# Substitutions in a nanobody against a Vibrio YhcH/YjgK/YiaL family protein

The target was a YhcH/YjgK/YiaL family protein from Vibrio. Its binding site was formed mostly by loops, where proline, valine and aromatic side chains lay among charged and polar ones. The binder was a nanobody (VHH).

Target sequence: MLACHFHASDYRALLPALFVRAIDYVVSQDLNALESGRHTIPGIEQDDAFFMILDYQTTAESPVGPEFHHKYCDVQFIIQGEEQFGWAELTDTQHQQLSQEYHYDSQRDICFFDPQLVTLSYQTMSHDQFYLFPPRTAHMPNLSVTKTSQVRKVVIKLKYPA

Starting nanobody: DVQLQESGGGSVQAGGSLTLSCTASGLNVNLFVMGWYRQAPGKERELIATINGYGLPLYKDSVQGRFIITRDNTGDNTKSTVTLQMNRLKPEDTAVYYCNTLNTETGESTWGQGTRVTVSS

The predicted pose of the binder on its target:
Amino acid sequence: MLACHFHASDYRALLPALFVRAIDYVVSQDLNALESGRHTIPGIEQDDAFFMILDYQTTAESPVGPEFHHKYCDVQFIIQGEEQFGWAELTDTQHQQLSQEYHYDSQRDICFFDPQLVTLSYQTMSHDQFYLFPPRTAHMPNLSVTKTSQVRKVVIKLKYPA
Amino acid sequence: DVQLQESGGGSVQAGGSLTLSCTASGLNVNLFVMGWYRQAPGKERELIATINGYGLPLYKDSVQGRFIITRDNTGDNTKSTVTLQMNRLKPEDTAVYYCNTLNTETGESTWGQGTRVTVSS
Repeated sequence: MLACHFHASDYRALLPALFVRAIDYVVSQDLNALESGRHTIPGIEQDDAFFMILDYQTTAESPVGPEFHHKYCDVQFIIQGEEQFGWAELTDTQHQQLSQEYHYDSQRDICFFDPQLVTLSYQTMSHDQFYLFPPRTAHMPNLSVTKTSQVRKVVIKLKYPA
Repeated sequence: DVQLQESGGGSVQAGGSLTLSCTASGLNVNLFVMGWYRQAPGKERELIATINGYGLPLYKDSVQGRFIITRDNTGDNTKSTVTLQMNRLKPEDTAVYYCNTLNTETGESTWGQGTRVTVSS
């Protein structure tokens, strides 16, 4: 997991150019005015990058468990409300074994697995940062910080490797 | 549209057992997480147990080891029945228990009407 401040320039040199271009476009939008759901990024093929506006209420406990991916990185940042997430780095072996045991869904690019198989670290989302999750970074989002919160959040899906 | 049919519940003394059942239809079972939430008077509704379309169960810590959730899907993946076996019941388990389905693509939930469970000391 990589946490980047929007106003710190280091990520622009560290991330692939396509990722920076997608992030810059999405951040420039009036994100409170966009409809919930999937959106395209002008000049970028949908299979390479797209973003989602999600609206939901947080929960004290995850109903779905931690997730990981094969095809896309997530870039997540909060627009409104309060949220924390759990995360853990998977080895290549864990990623492969969990994908088989817990039935990775190739159409949705997602696998959920038993949280008891990892030790999760927890992070409250800062409104001035984004969080990048490579495919092998397990994450368990949508958790309440102290109480149920209505959240608006961005998820940018970025094909990896770029 | 998703249709839910709940059954089970009732009254039991502390240490007893009850079974809840919920059948969901009108869905693709692989996309939906099913389970139970409960609400005691004056409290917020809380997650108790869930199970995904592939059989991964998740439990609230306070019921771990006492409650067992299982899921049986029809072969055409259009119906799913979940069962919550509640063992070693305590008075603090007294609540209305609600079956829930969660669409993992949209985040939309469907709620049952609720089943009362009363555990007397």

All structures and binding outcomes here were computed predictions, not laboratory measurements. Residues were numbered sequentially along each chain, not by an antibody scheme.

In the starting complex, binder L47, T50 and L102 gathered around target P63, and T50 also hydrogen-bonded to its backbone. Binder L31, T104 and E105 met target R108. In CDR2, Y54 lay against target H103, L56 against target Y102, F113 and D114, and L58 against target V64 and P115. Framework K60 formed a salt bridge with target E61.

Each mutant carried one substitution in the nanobody and was compared with the reference, meaning the best design up to that point. The starting nanobody was the first reference.

## L31F

L31F, applied to the starting nanobody, yielded a binder predicted to be about equivalent to it. The CDR1 leucine had rested against target R108, and phenylalanine did the same. The larger ring found no additional partner, and leucine was retained.

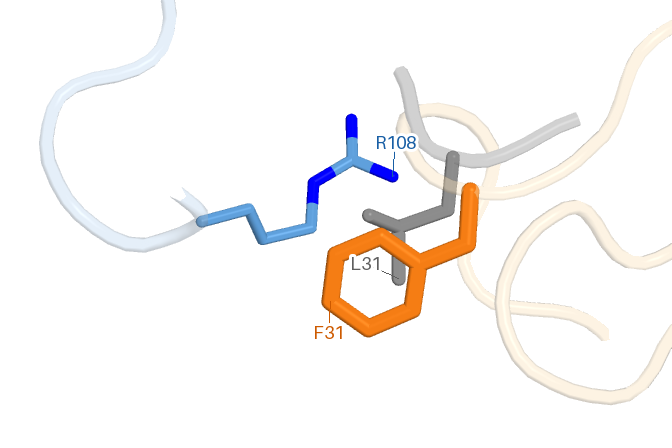
L31F beside target R108, with the old side chain in gray, the new one in orange and the target in blue. In every panel, a dashed line is a polar contact in that particular model; the discussion ignores those that don't recur across predictions.

## N52F

When the binder took on N52F, its predicted engagement with the target was severely impaired. The CDR2 asparagine had only grazed target F112, yet with phenylalanine the nanobody could not be placed reliably on the target. There may have been too little room for a ring, but no dependable contacts were available to confirm this. N52 stayed.

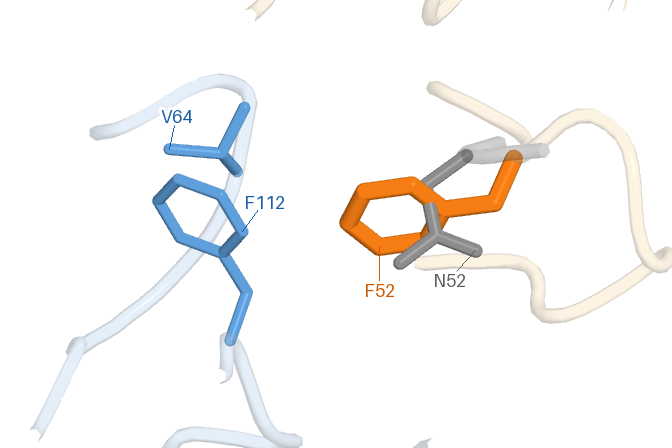
N52F with target V64 and F112.

## L58K

For L58K, the model expected binding to fall sharply. The CDR2 leucine had packed against target V64 and P115, whereas lysine merely brushed target S62, G65 and P115. Binder L56 also lost its hold on target F113 and D114.

Other contacts appeared: binder V33 met target V64, binder T104 met target F112, and binder E105 formed a salt bridge with target R108. These apparently could not repay the cost of putting a charged side chain at a nonpolar patch, and L58 was kept.

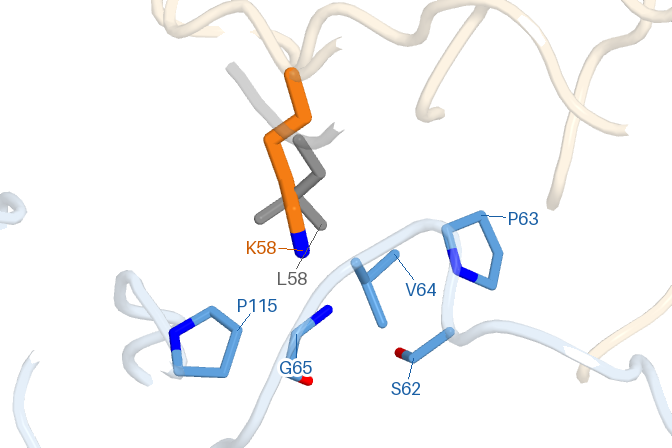
L58K with target S62, P63, V64, G65 and P115.

## L102Y

The predicted affinity conferred by L102Y exceeded that of the reference. Leucine at this CDR3 position had contacted only target P63. Tyrosine covered both P63 and V64 and made a hydrogen bond to target N142. Aromatic rings often stack well on proline, and tyrosine's hydroxyl can reach a polar partner beyond the ring, a combination that plausibly explained the gain.

Elsewhere, binder V33 gained packing on target V64 and binder T104 on target F112, while binder L47 left target P63 and binder L56 left target F113 and D114. The L102Y mutant became the reference.

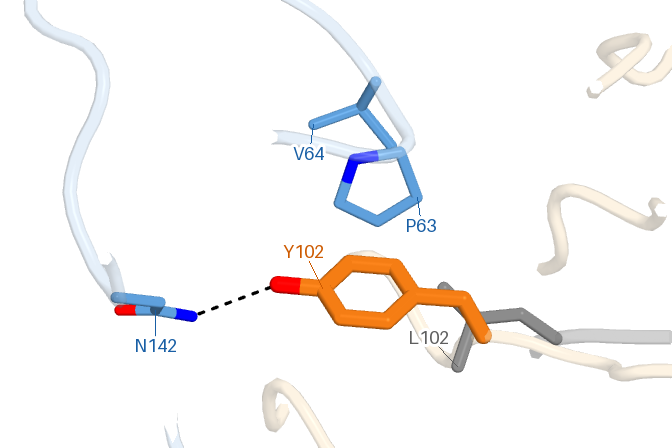
L102Y with target P63, V64 and N142.

## T50N

T50N, applied to the new reference, yielded a looser binder in the prediction. The CDR2 threonine had both packed against target P63 and hydrogen-bonded to its backbone. Asparagine kept the bond but lost the packing, which suggested that threonine's methyl group contributed something useful. The substitution was dropped.

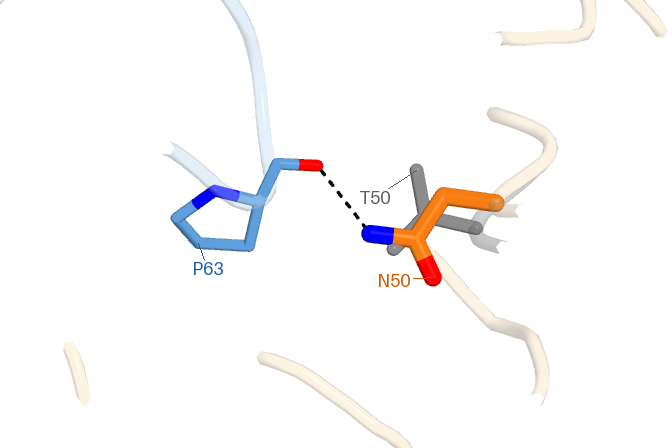
T50N beside target P63.

## T104I

With T104I in the binder, modelled engagement was essentially preserved. The CDR3 threonine had hydrogen-bonded to target R108 and leaned on target F112. Isoleucine, which has no hydroxyl, kept only the F112 contact. The bond therefore seemed either dispensable or offset by the extra nonpolar surface. The reference kept threonine.

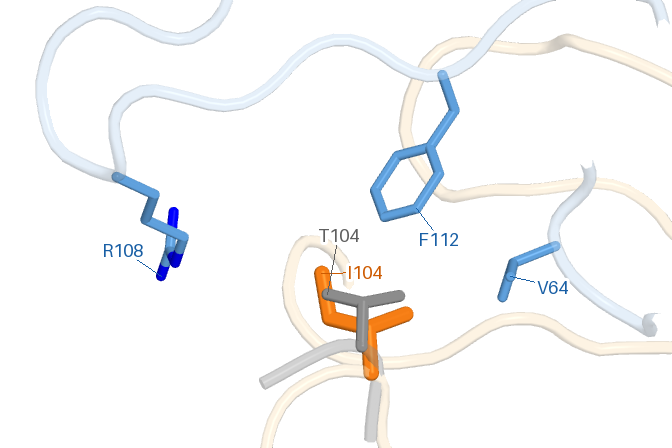
T104I with target V64, R108 and F112.

## Y102G

For Y102G, the model expected a large drop in binding. Removing the binder's tyrosine side chain removed its packing on target P63 and V64 and its bond to target N142, and glycine made no lasting contact in their place. The nanobody shifted on the target, and binder Y54 came away from target H103. The tyrosine appeared to act as an anchor, although glycine's flexibility may have added to the shift. The mutant was set aside.

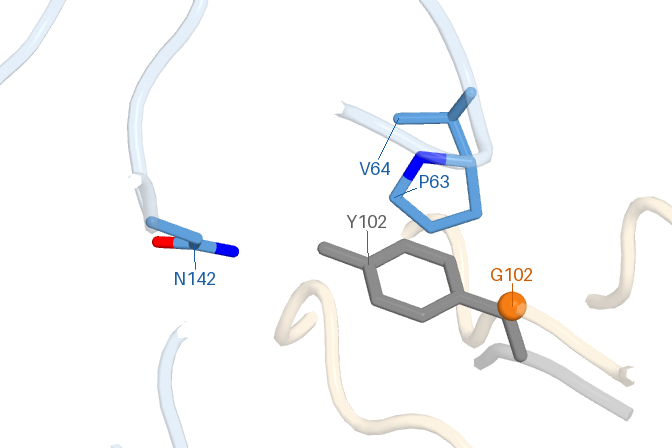
Y102G with target P63, V64 and N142.

## T50I

The computed affinity of T50I trailed that of the reference. Isoleucine still lay against target P63 but lost the hydrogen bond to its backbone. Binder L58 also traded target V64 for P115, and binder E105 came to rest on target R108.

This result complemented T50N. Asparagine had kept only the bond and isoleucine only the packing, so threonine probably suited the position because it supplied both. It remained in place.

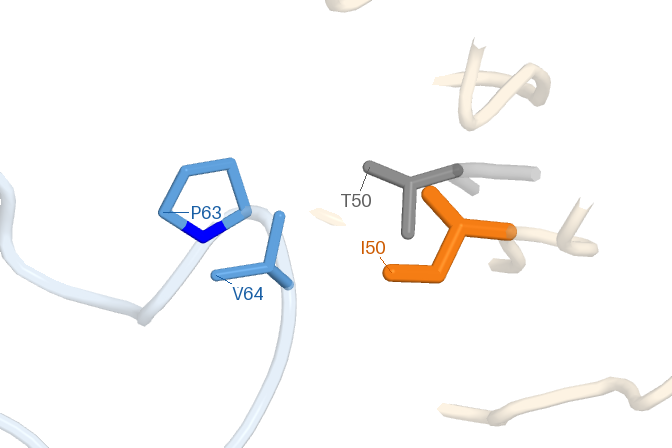
T50I with target P63 and V64.

## Y102A

Y102A yielded a binder predicted to be much looser. Alanine held none of the tyrosine's contacts with target P63, V64 and N142, and new packing by binder L47 on target P63 and binder L58 on target P115 did not compensate. Since alanine lacks glycine's unusual backbone freedom, the missing tyrosine side chain was the likeliest common cause of the two losses. The reference was unchanged.

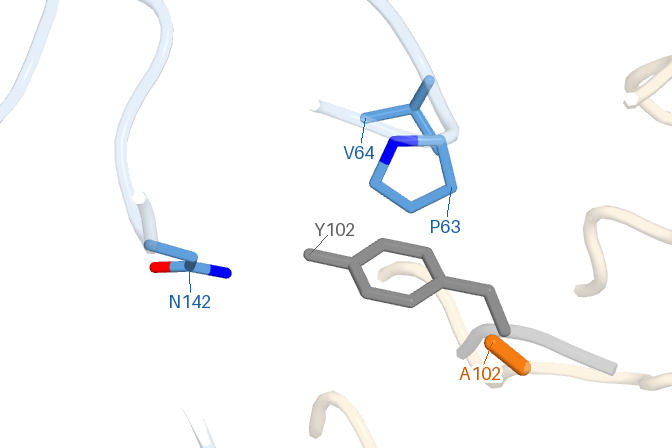
Y102A with target P63, V64 and N142.

## Y102I

Once the binder took on Y102I, its expected engagement was impaired. Isoleucine retained packing on target P63 but reached neither V64 nor N142, while binder L56 regained target F113. The contacts thus resembled those of the original leucine.

Binder position 102 now showed a graded pattern. Glycine and alanine made no stable contact and fell far behind, leucine and isoleucine reached the proline and fell behind by less, and tyrosine reached furthest and was retained.

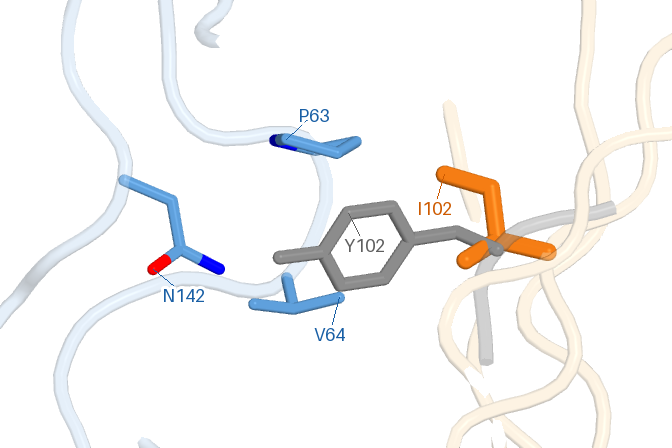
Y102I with target P63, V64 and N142.

## T104L

For T104L, the model expected binding to fall. Like isoleucine, leucine kept the contact with target F112 and gave up the bond to target R108, so that bond alone could hardly explain the decline. This time, however, binder L31 also parted from target R108, and binder Y102 lost its hydrogen bond to target N142.

Threonine and isoleucine both branch at the beta carbon, whereas leucine branches one carbon further out. That difference in shape may have disturbed the surrounding contacts. T104 stayed.

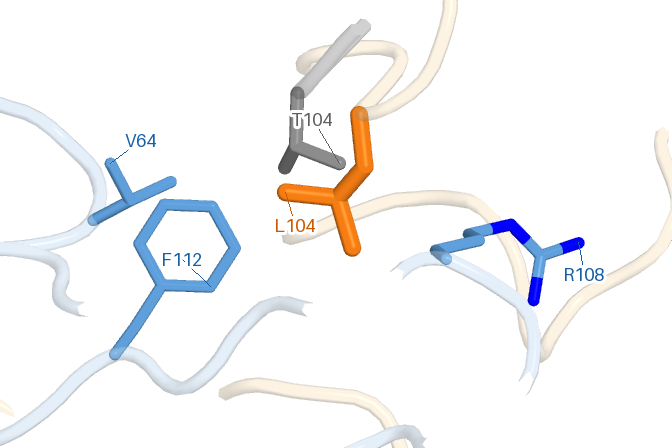
T104L with target V64, R108 and F112.

## G107Y

The affinity predicted for G107Y surpassed that of the reference. The CDR3 glycine had only skimmed target Y56 and N142. Tyrosine packed against both and against target L54, extending the interface onto a strand of the target. The likely reason for the gain was that the ring filled vacant space beside aliphatic and aromatic side chains. G107Y joined L102Y in the reference.

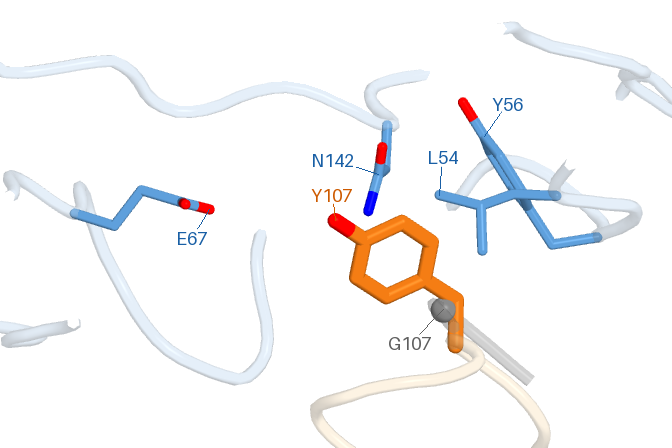
G107Y with target L54, Y56, E67 and N142.

## N30D

N30D, applied to this reference, yielded a binder of about equal predicted strength. The CDR1 asparagine had been at the edge of contact with target R108, and aspartate was just as marginal. A carboxylate can pair with arginine, but no salt bridge formed here, and the substitution was not carried forward.

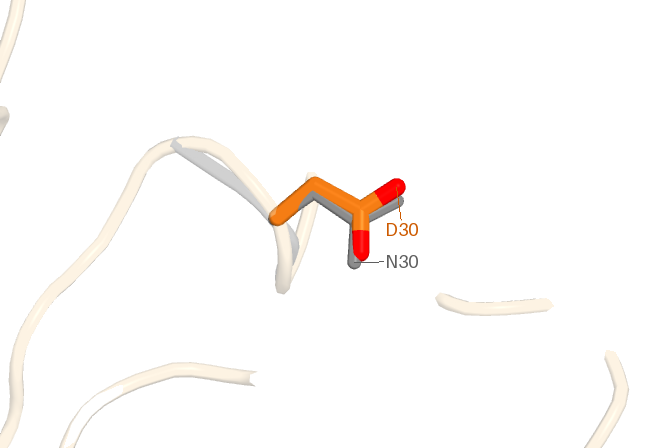
N30D, with no target residue near enough to be drawn.

## L56V

With L56V, the binder's predicted engagement was largely preserved. The CDR2 leucine had rested on target Y102, and the shorter valine still reached that ring. Leucine's extra length seemed to matter little, and without a gain the reference kept L56.

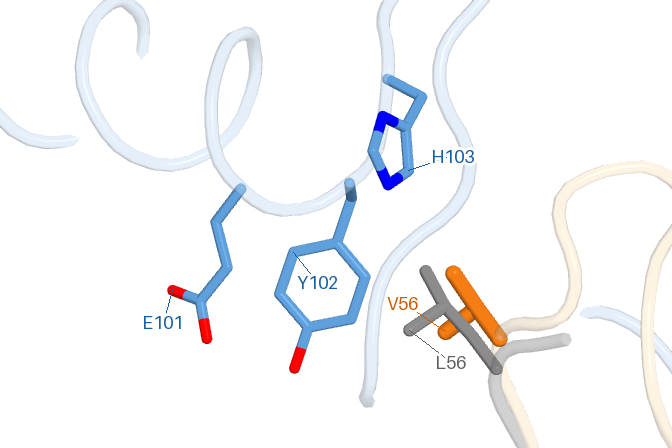
L56V with target E101, Y102 and H103.

## Y54Q

For Y54Q, the model expected binding to hold. Glutamine lay against target H103 as the CDR2 tyrosine had, suggesting that this contact did not require an aromatic ring. The binder's Y54 was retained.

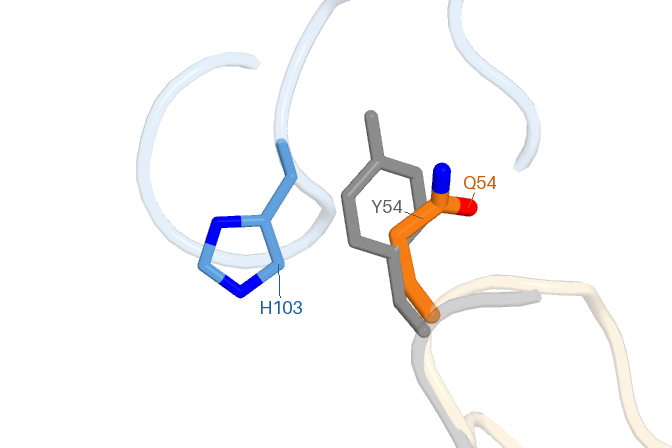
Y54Q beside target H103.

## Y54V

The modelled affinity conferred by Y54V roughly equalled that of the reference. Valine also maintained the contact with target H103, while binder L56 gained target F113 and binder L58 lost target D114. Aromatic, polar and small branched side chains had now served similarly at this position, and tyrosine again stayed.

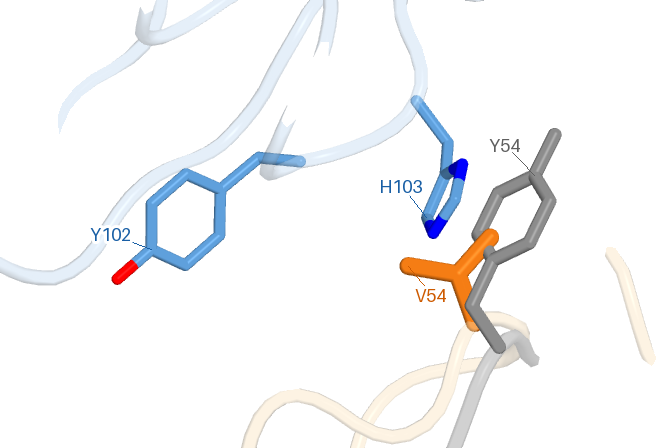
Y54V with target Y102 and H103.

## L56S

L56S yielded a binder predicted to match the reference closely. Even the small, polar serine kept the contact that leucine had made with target Y102. Together with L56V, this implied that the position depended little on hydrophobic bulk. The reference did not change.

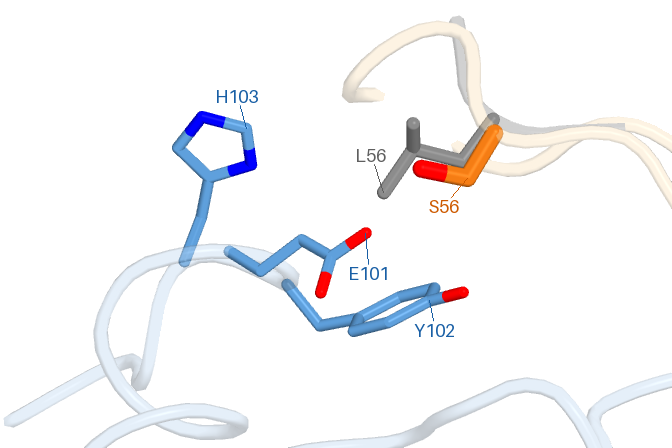
L56S with target E101, Y102 and H103.

## V33A

When the binder took on V33A, its predicted engagement was enhanced. The CDR1 valine had packed against target V64, whereas alanine only brushed P63 and V64, so the local contacts did not explain the gain.

The new interactions lay elsewhere. Binder Y54 left target H103, settled against target D105, and hydrogen-bonded to both D105 and R108. Meanwhile, binder L58 lost target D114, and a backbone hydrogen bond between binder T104 and target R108 disappeared. The smaller side chain may have let the nanobody settle in a way that favored the new Y54 contacts. V33A was carried forward.

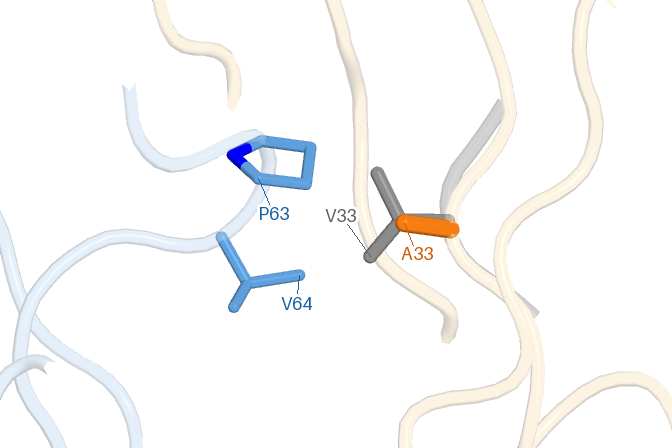
V33A with target P63 and V64.

## V33A+L102Y+G107Y

The best design overall was V33A+L102Y+G107Y. It was predicted to bind far better than the starting nanobody, and its interface was modelled with confidence.

Final nanobody: DVQLQESGGGSVQAGGSLTLSCTASGLNVNLFAMGWYRQAPGKERELIATINGYGLPLYKDSVQGRFIITRDNTGDNTKSTVTLQMNRLKPEDTAVYYCNTYNTETYESTWGQGTRVTVSS

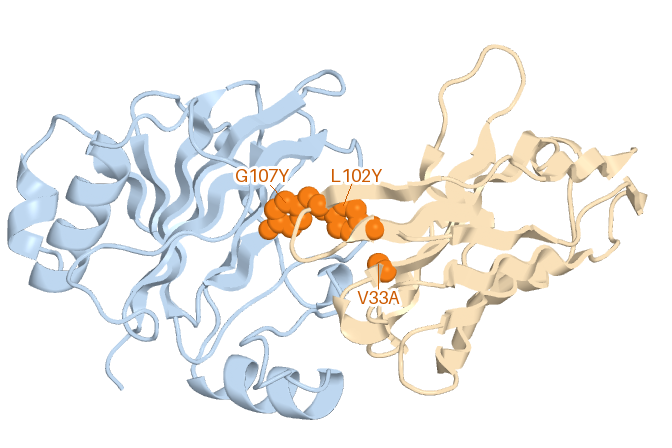
The whole final complex, with the target in pale blue, the binder in pale orange and the side chains of V33A+L102Y+G107Y as orange spheres.

## What the predictions favored for this target

The predictions favored a binder that enclosed target P63 and V64 and reached across to target N142 and the neighbouring strand. Tyrosine at binder position 102 offered a ring for P63 and V64 and a hydroxyl for N142, while tyrosine at 107 covered target L54, Y56 and N142. Binder position 50 did best with threonine, which combined packing with a bond to the backbone of target P63, and position 58 with a nonpolar leucine against target V64 and P115.

Around this core, shape seemed to count for more than added bulk. A beta-branched threonine or isoleucine suited binder position 104 beside target F112, and alanine was preferred to valine at 33. Binder positions 30, 31, 54 and 56 tolerated the substitutions tried, although Y54 was varied only before it gained its bonds to target D105 and R108, so that tolerance might not extend to the final design.

The binder changes that the predictions disfavored most were a bulky ring at 52, lysine at 58 and a very small residue at 102. Smaller but clear penalties came with an aliphatic side chain at 102, leucine at 104, and replacements at 50 that did only half of threonine's job.